# Minibinder design against a Halovivax copper-binding protein

The target was a plastocyanin/azurin family copper-binding protein from Halovivax sp. TS33, and the sequence used may be one domain of it.

Target sequence: MESRRYALRTIAVAALGGIAGCQGLAGQGSTNDEVDIRAGPRGHLEYDPEELTVSVGDTVVWGFPSENHNVCCVPADSDLADLPAGTEPFASYGDGEPLETVESGETYEHTFDVPGTYVYVCTPHEGAGMTGTVEVRDPAE

The site consisted mostly of target loops (Glu67, Asn68, Gly96, Glu97, Leu99 to Thr101, and Thr123 to His125), with Asp77, Glu126 and Gly127 in helices. The starting design, a 75-residue minibinder, faced it with helices 1 and 4.

Starting sequence: SRRERRRELRRFLMDYLDEREDEPLPTPEELERYLRREGGDRARERYEIRSFEEFANFVEPILNYYRYRRYLRRR

All structures and outcomes here were computed, and none was measured. In each round, a script changed the baseline, meaning the best design so far.

## Round 1: M14E and N57E

The binder's Met14, in helix 1, rested on target Leu99, while Asn57, in helix 4, grazed target Glu67 and Asn68. With M14E and N57E, the binder was predicted to bind much less readily.

The variant could not be placed reliably on the target. A carboxylate beside a leucine and another near a glutamate were both plausible liabilities. The starting design remained the baseline.

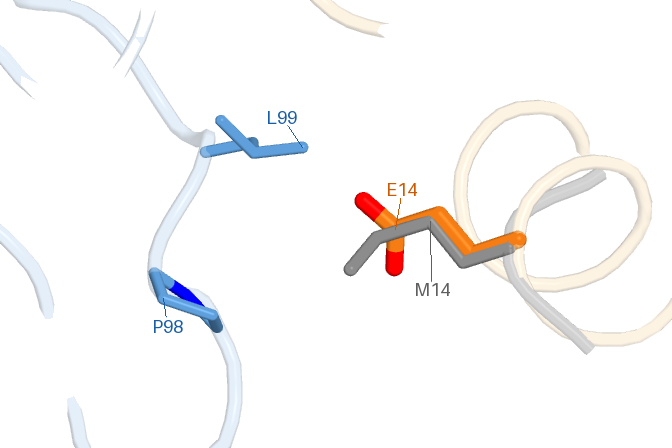
M14E laid onto the earlier pose near target Pro98 and Leu99, with the old side chain gray, the new one orange and target residues blue. Throughout, dashed lines are the polar contacts of just the one model drawn; the text follows the consensus of the predictions, so the two can differ.

## Round 2: N57M

The binder's Asn57 lay at the edge of target Glu67 and Asn68. Swapping in N57M left predicted binding about level with the baseline.

Met57 made no lasting contact. Elsewhere, the binder's Met14 reached target Pro98, Tyr65 gained target Thr123 and a hydrogen bond to the Asp77 backbone, and Pro61 left target Asn68 and Pro124. These shifts apparently brought no net benefit, and the change was dropped.

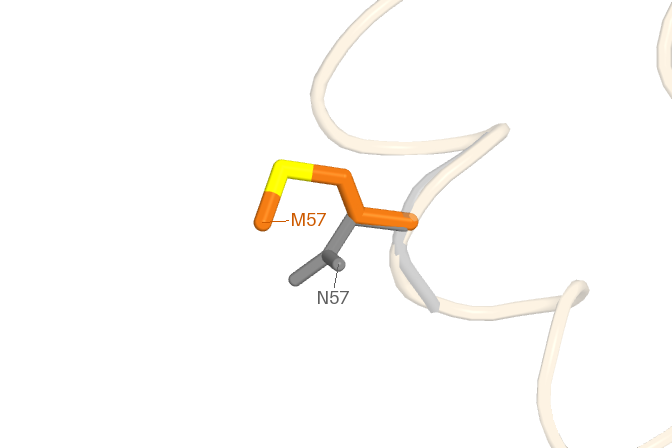
N57M, with the old binder laid onto the new pose and no target residue close enough to draw.

## Round 3: R11M and I62E

The binder's Arg11 formed a salt bridge with target Glu97, and Ile62 brushed target Leu99. The R11M, I62E form was predicted to perform worse than the baseline.

No dependable pose emerged. Losing the bridge or putting a charge beside the leucine could each have been responsible. Neither change was kept.

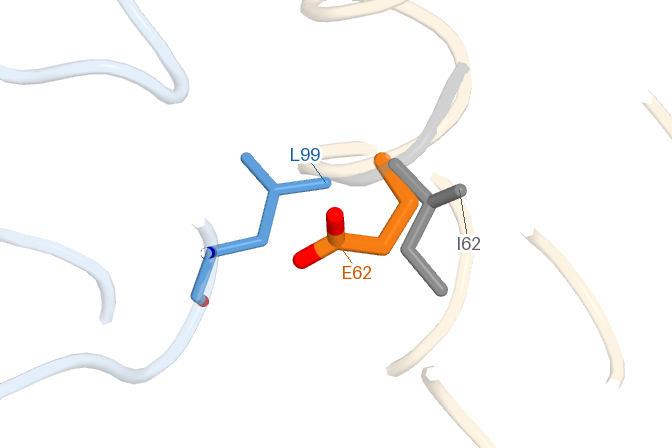
I62E laid onto the earlier pose beside target Leu99.

## Round 4: Y68F

The binder's Tyr68, in helix 4, lay against target Glu126 and Gly127. Carrying Y68F, the binder was predicted to bind far better than the baseline.

Phe68 kept those contacts and added target Leu80. The shifts at binder Met14, Pro61 and Tyr65 from round 2 recurred, so they were unlikely to explain the gain. In this pose, a ring without a hydroxyl may have been easier to bury. This variant became the baseline.

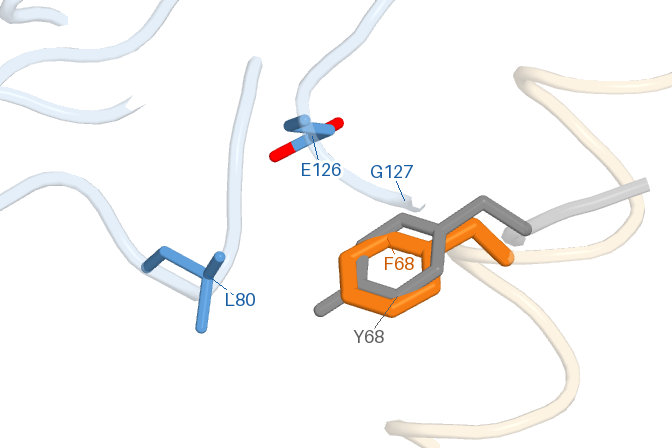
Y68F beside target Leu80, Glu126 and Gly127.

## Round 5: F68R

The binder's Phe68 covered target Leu80, Glu126 and Gly127. Against the baseline, F68R was predicted to make a much poorer binder.

Its position on the target was uncertain. Although arginine could in principle pair with target Glu126, the patch seemed to prefer a flat, uncharged ring. Phe68 stayed.

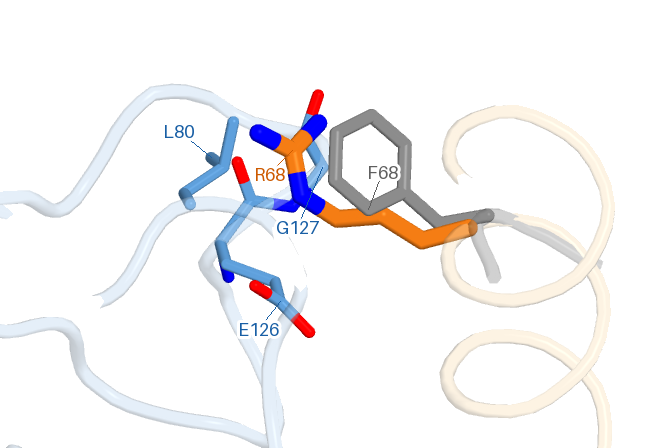
F68R laid onto the earlier pose near target Leu80, Glu126 and Gly127.

## Round 6: R7Q, F68M and L72W

The binder's Arg7 touched target Glu97 and bridged to Glu100. Its Phe68 and Leu72 shared target Leu80, with Phe68 also on Glu126 and Gly127. With R7Q, F68M and L72W, the binder was expected to bind far less readily.

There was no trustworthy pose. The set removed a charge, replaced a ring and added bulk all at once, so the cause was unresolved. It was discarded.

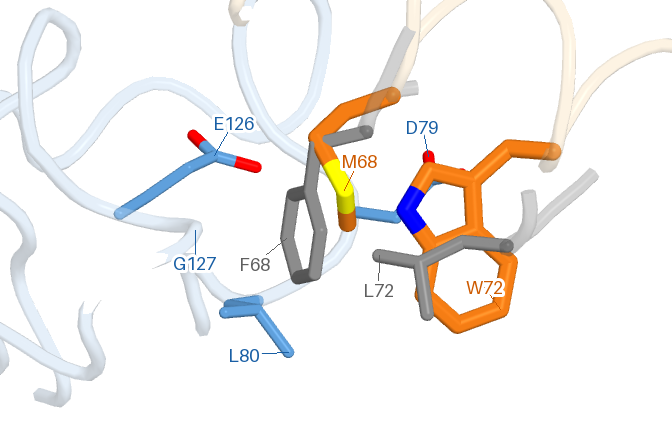
F68M and L72W near target Asp79, Leu80, Glu126 and Gly127.

## Round 7: I62V

The binder's Ile62 sat against target Leu99. Swapping in I62V gave predicted binding much like the baseline's.

Val62 still reached the leucine, suggesting that isoleucine's extra carbon contributed little. The baseline kept Ile62.

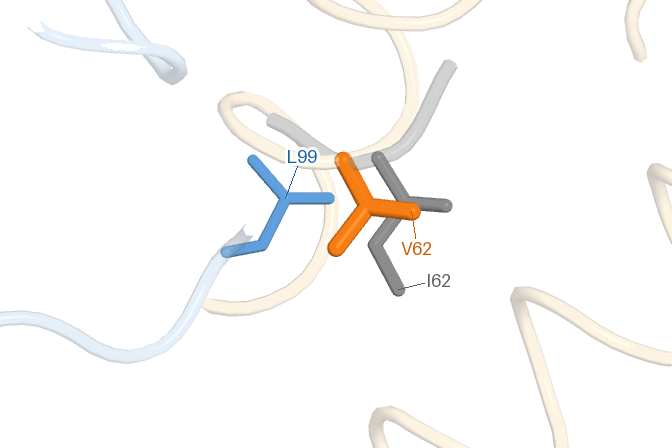
I62V beside target Leu99.

## Round 8: G39V and N57I

Neither the binder's Gly39, in helix 2, nor its Asn57 touched the target consistently. The G39V, N57I form was predicted to perform better than the baseline.

The new side chains made no steady contact either, so the interface did not explain the gain. An effect on the binder's own fold was possible. Both changes entered the baseline.

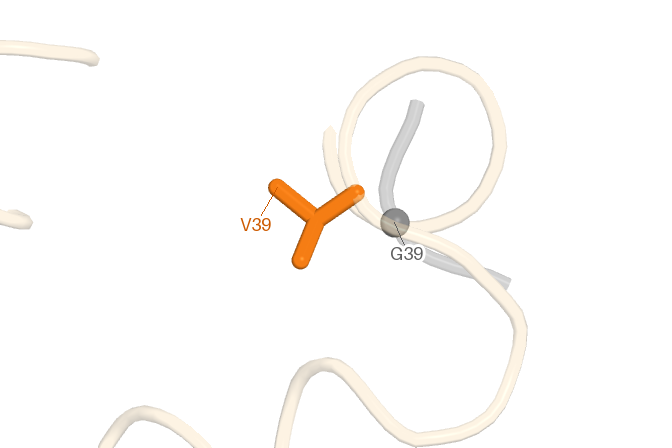
G39V, with no target residue close enough to draw.

## Round 9: M14R and E48A

The binder's Met14 lay on target Pro98 and Leu99, while Glu48, in a loop, had no regular target partner. Carrying M14R and E48A, the binder was predicted to bind far worse.

Arg14 kept target Pro98 and hydrogen-bonded to the Gly96 backbone but lost Leu99, and Ala48 remained out of contact. The binder's Pro61 gained target Pro124, while Leu72 lost target Leu80 and Arg73 lost its bridge to target Asp79. As in round 1, a charge at position 14 was suspect, though not tested alone. Both changes were dropped.

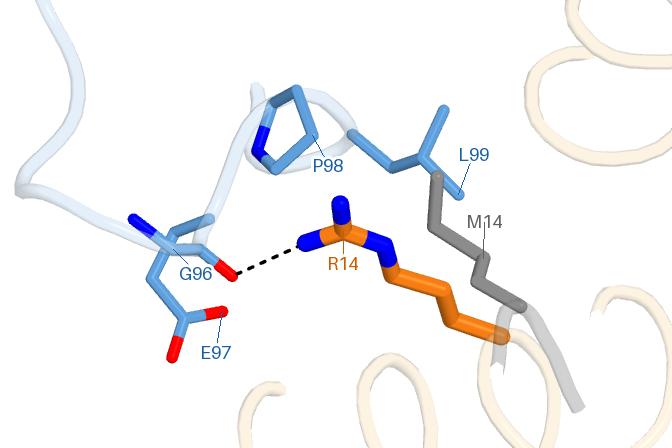
M14R near target Gly96, Glu97, Pro98 and Leu99.

## Round 10: F68Y

The binder's Phe68 rested on target Leu80, Glu126 and Gly127. Against the baseline, F68Y was predicted to leave a much poorer binder.

Tyr68 touched the same residues, so reaching Leu80 could not alone explain phenylalanine's advantage. The hydroxyl probably carried a burial cost in this pose. Phe68 was retained.

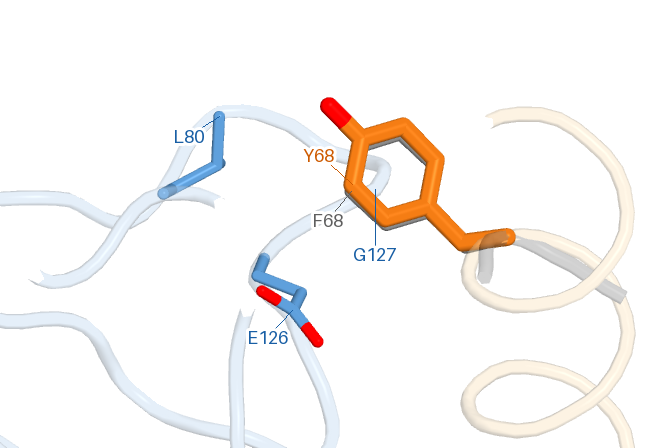
F68Y beside target Leu80, Glu126 and Gly127.

## Round 11: R3Y and F68M

The binder's Arg3 bridged to target Glu100 and Glu103 and hydrogen-bonded to the Thr101 backbone, while Phe68 occupied the patch by target Leu80. With R3Y and F68M, the binder was modelled as binding much less readily.

The pose shifted. Tyr3 kept the backbone bond and touched target Glu103 without the salt bridges, and Met68 had no stable partner. The binder's Arg2 gained a bridge to target Glu67, but Arg7, Met14 and Tyr65 each lost contact with part of the site. Either change could have loosened the fit, and neither was kept.

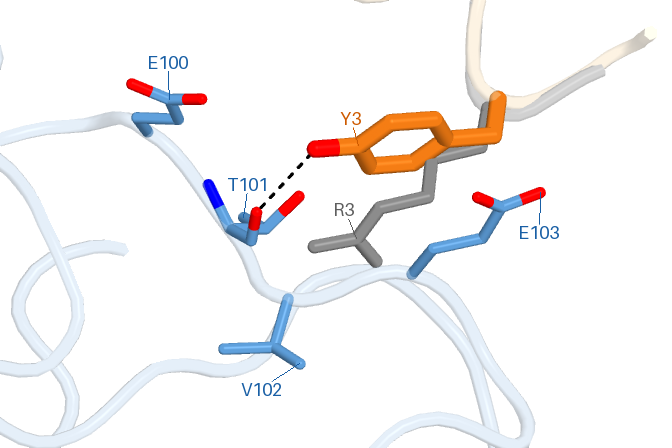
R3Y near target Glu100, Thr101, Val102 and Glu103, with the old binder laid onto the new pose.

## Round 12: D15E and F68Y

The binder's Asp15 had no steady target contact, and Phe68 met target Leu80, Glu126 and Gly127. Swapping in D15E and F68Y produced a far weaker predicted binder.

Glu15 stayed out of contact and Tyr68 kept the ring's partners. Given round 10, the hydroxyl was the likely cause. The baseline stood.

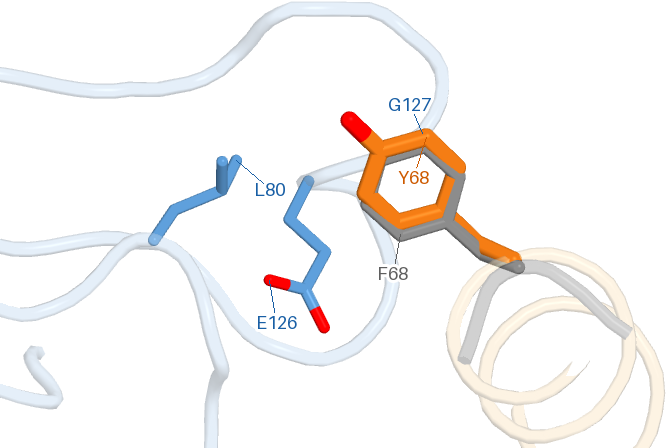
F68Y against target Leu80, Glu126 and Gly127.

## Round 13: M14E, E60Y and F68Y

The binder's Met14 touched target Pro98 and Leu99, Glu60 had no consistent partner, and Phe68 sat by target Leu80, Glu126 and Gly127. The M14E, E60Y, F68Y form was predicted to perform far worse than the baseline.

No reliable pose was found. M14E and F68Y had each appeared in earlier losses, so little could be inferred about E60Y. All were discarded.

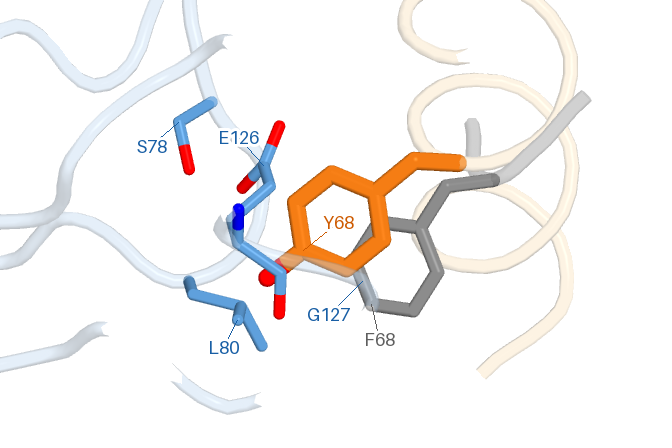
F68Y laid onto the earlier pose near target Ser78, Leu80, Glu126 and Gly127.

## Round 14: F68Y and L72F

The binder's Phe68 and Leu72, a helical turn apart, both touched target Leu80. Carrying F68Y and L72F, the binder was expected to bind much worse.

The complex could not be modelled with confidence. A second ring may have crowded the patch, though F68Y alone had already been costly. Neither change was adopted.

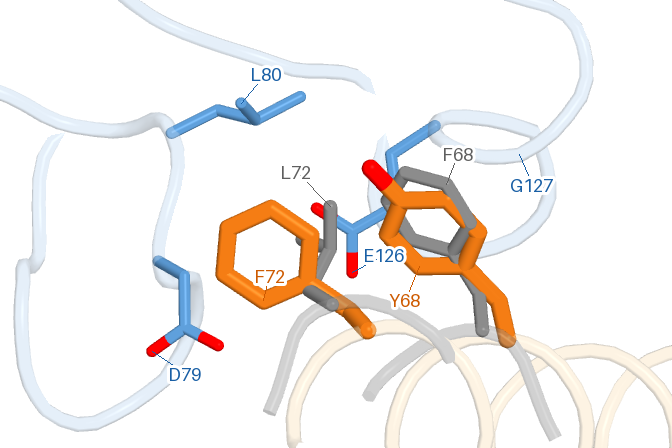
F68Y and L72F near target Asp79, Leu80, Glu126 and Gly127.

## Round 15: R7L and L72Q

The binder's Arg7 touched target Glu97 and paired with Glu100, while Leu72 leaned on target Leu80. Against the baseline, R7L with L72Q was predicted to give a far poorer binder.

The pose was unreliable. A nonpolar residue beside acids and a polar one beside leucine both looked mismatched, but their effects could not be separated. The baseline was unchanged.

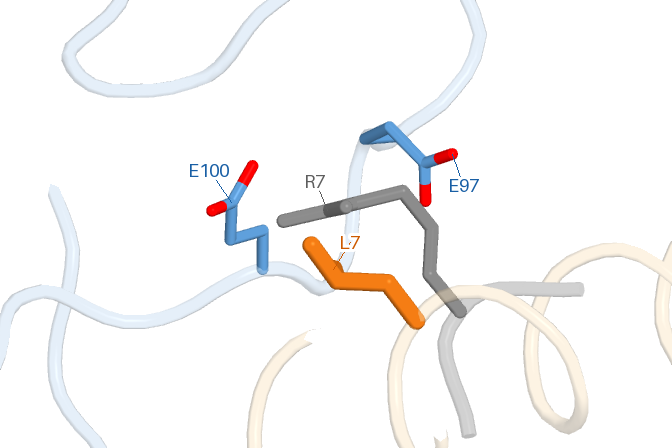
R7L near target Glu97 and Glu100.

## Round 16: R10K, I62M and Y65L

The binder's Arg10, Ile62 and Tyr65 all touched target Leu99. Arg10 also bridged to target Glu97, and Tyr65 met target Thr123 and the Asp77 backbone. With R10K, I62M and Y65L, the binder was predicted to bind far less readily.

No convincing placement emerged. Reshaping so much around target Leu99 may have spoiled the fit, and leucine at 65 offered no polar tip. The set was dropped.

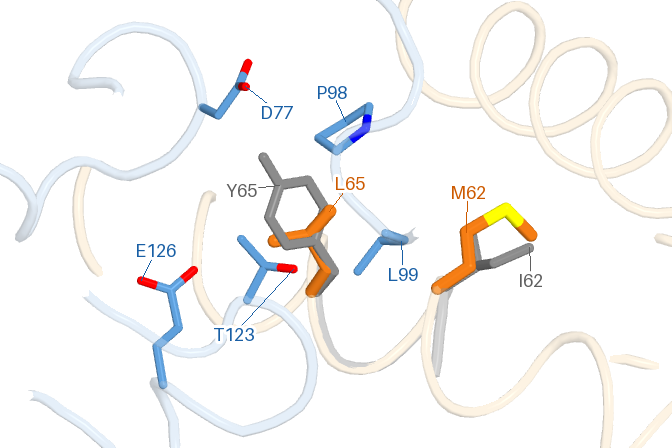
Y65L and I62M laid onto the earlier pose near target Asp77, Pro98, Leu99, Thr123 and Glu126.

## Round 17: N64A, Y65K and F68Y

The binder's Asn64 had no lasting contact. Tyr65 touched target Leu99 and Thr123 and hydrogen-bonded to the Asp77 backbone, and Phe68 covered target Leu80, Glu126 and Gly127. Swapping in N64A, Y65K and F68Y gave a stronger predicted binder.

The pose shifted. Lys65 kept target Leu99 and formed a salt bridge with Glu126, Ala64 grazed target Pro124 and His125, and Tyr68 lay on target Glu126 and Gly127 without Leu80. The binder's Ile57 now met target Glu67 and hydrogen-bonded through its backbone to target Asn68. Its Arg7 switched its bridge from target Glu100 to Glu97, while Arg3 lost target Glu103 and Met14 lost target Pro98.

Lysine plausibly suited a spot between a leucine and an acid, and the new pose may have eased the hydroxyl's cost, but no single change could be credited. All three entered the baseline.

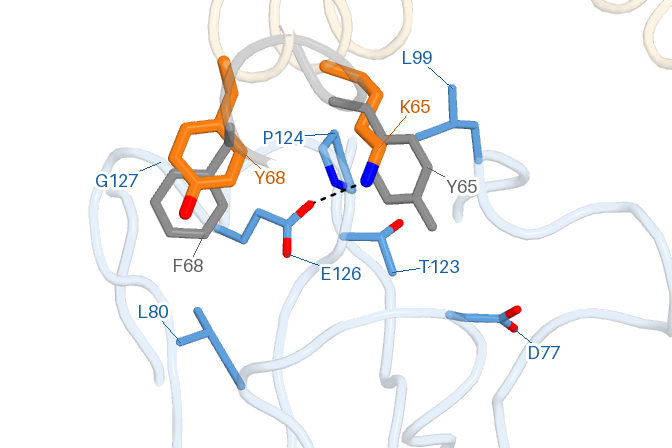
Y65K and F68Y among target Asp77, Leu80, Leu99, Thr123, Pro124, Glu126 and Gly127.

## Round 18: E60L

The binder's Glu60 now hydrogen-bonded to target Asn68 and His125. The E60L form was predicted to perform far worse than the baseline.

It had no dependable pose. Leucine's side chain could not make those bonds, which had probably helped anchor helix 4. Glu60 stayed.

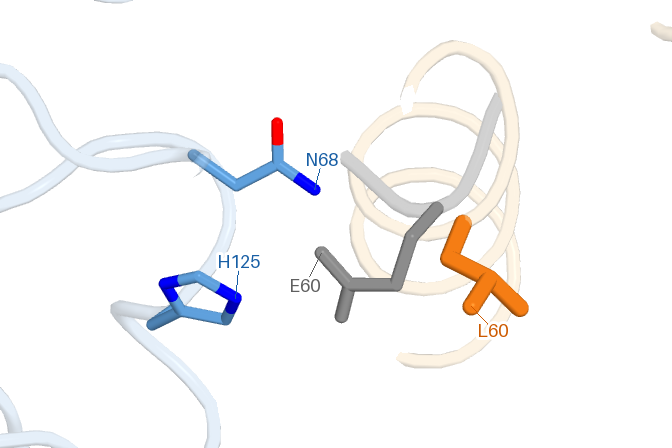
E60L laid onto the earlier pose near target Asn68 and His125.

## The best design

The round 17 design was the best overall, with a confidently modelled interface and far better predicted binding than the start. It carried G39V, N57I, N64A and Y65K, with position 68 back at tyrosine.

Final sequence: SRRERRRELRRFLMDYLDEREDEPLPTPEELERYLRREVGDRARERYEIRSFEEFAIFVEPILAKYRYRRYLRRR

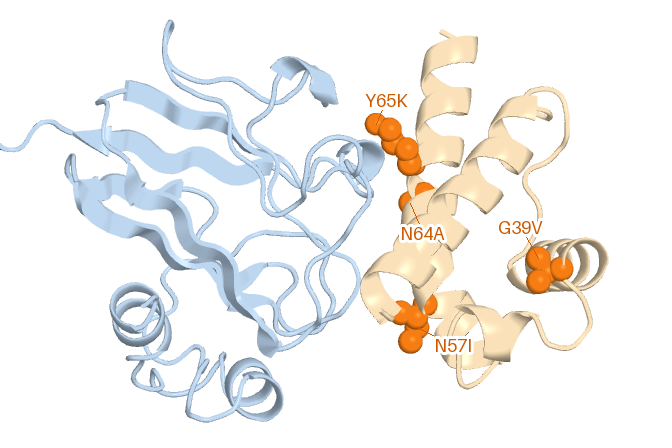
The final complex, with the target pale blue, the binder pale orange and side chains that differ from the start as orange spheres.

## What the target wanted from a binder

On helix 1, the predictions favored arginines facing the target's acidic loop: binder Arg3 against target Glu100, and Arg7, Arg10 and Arg11 against target Glu97. Nonpolar Met14 covered target Leu99. These positions were only changed alongside others, so their individual importance remained an inference.

On helix 4, the predictions favored a hydrogen-bonding side chain, Glu60, for target Asn68 and His125. The binder's Ile57 met target Glu67 and Asn68, Pro61 fitted against target Asn68, Thr101 and Pro124, and Lys65 spanned target Leu99 and Glu126. Binder position 68 called for an aromatic ring over target Glu126 and Gly127. Phenylalanine was much preferred alongside Asn64 and Tyr65, while tyrosine served in the shifted pose with Ala64 and Lys65, where phenylalanine was not tried.

The clearest things to avoid were leucine at binder position 60 in the final pose and arginine at 68 in the earlier one. Less directly, the predictions argued against removing the helix 1 arginines, placing a charge at 14 or 62, using methionine at 68, or replacing Leu72 while it touched target Leu80.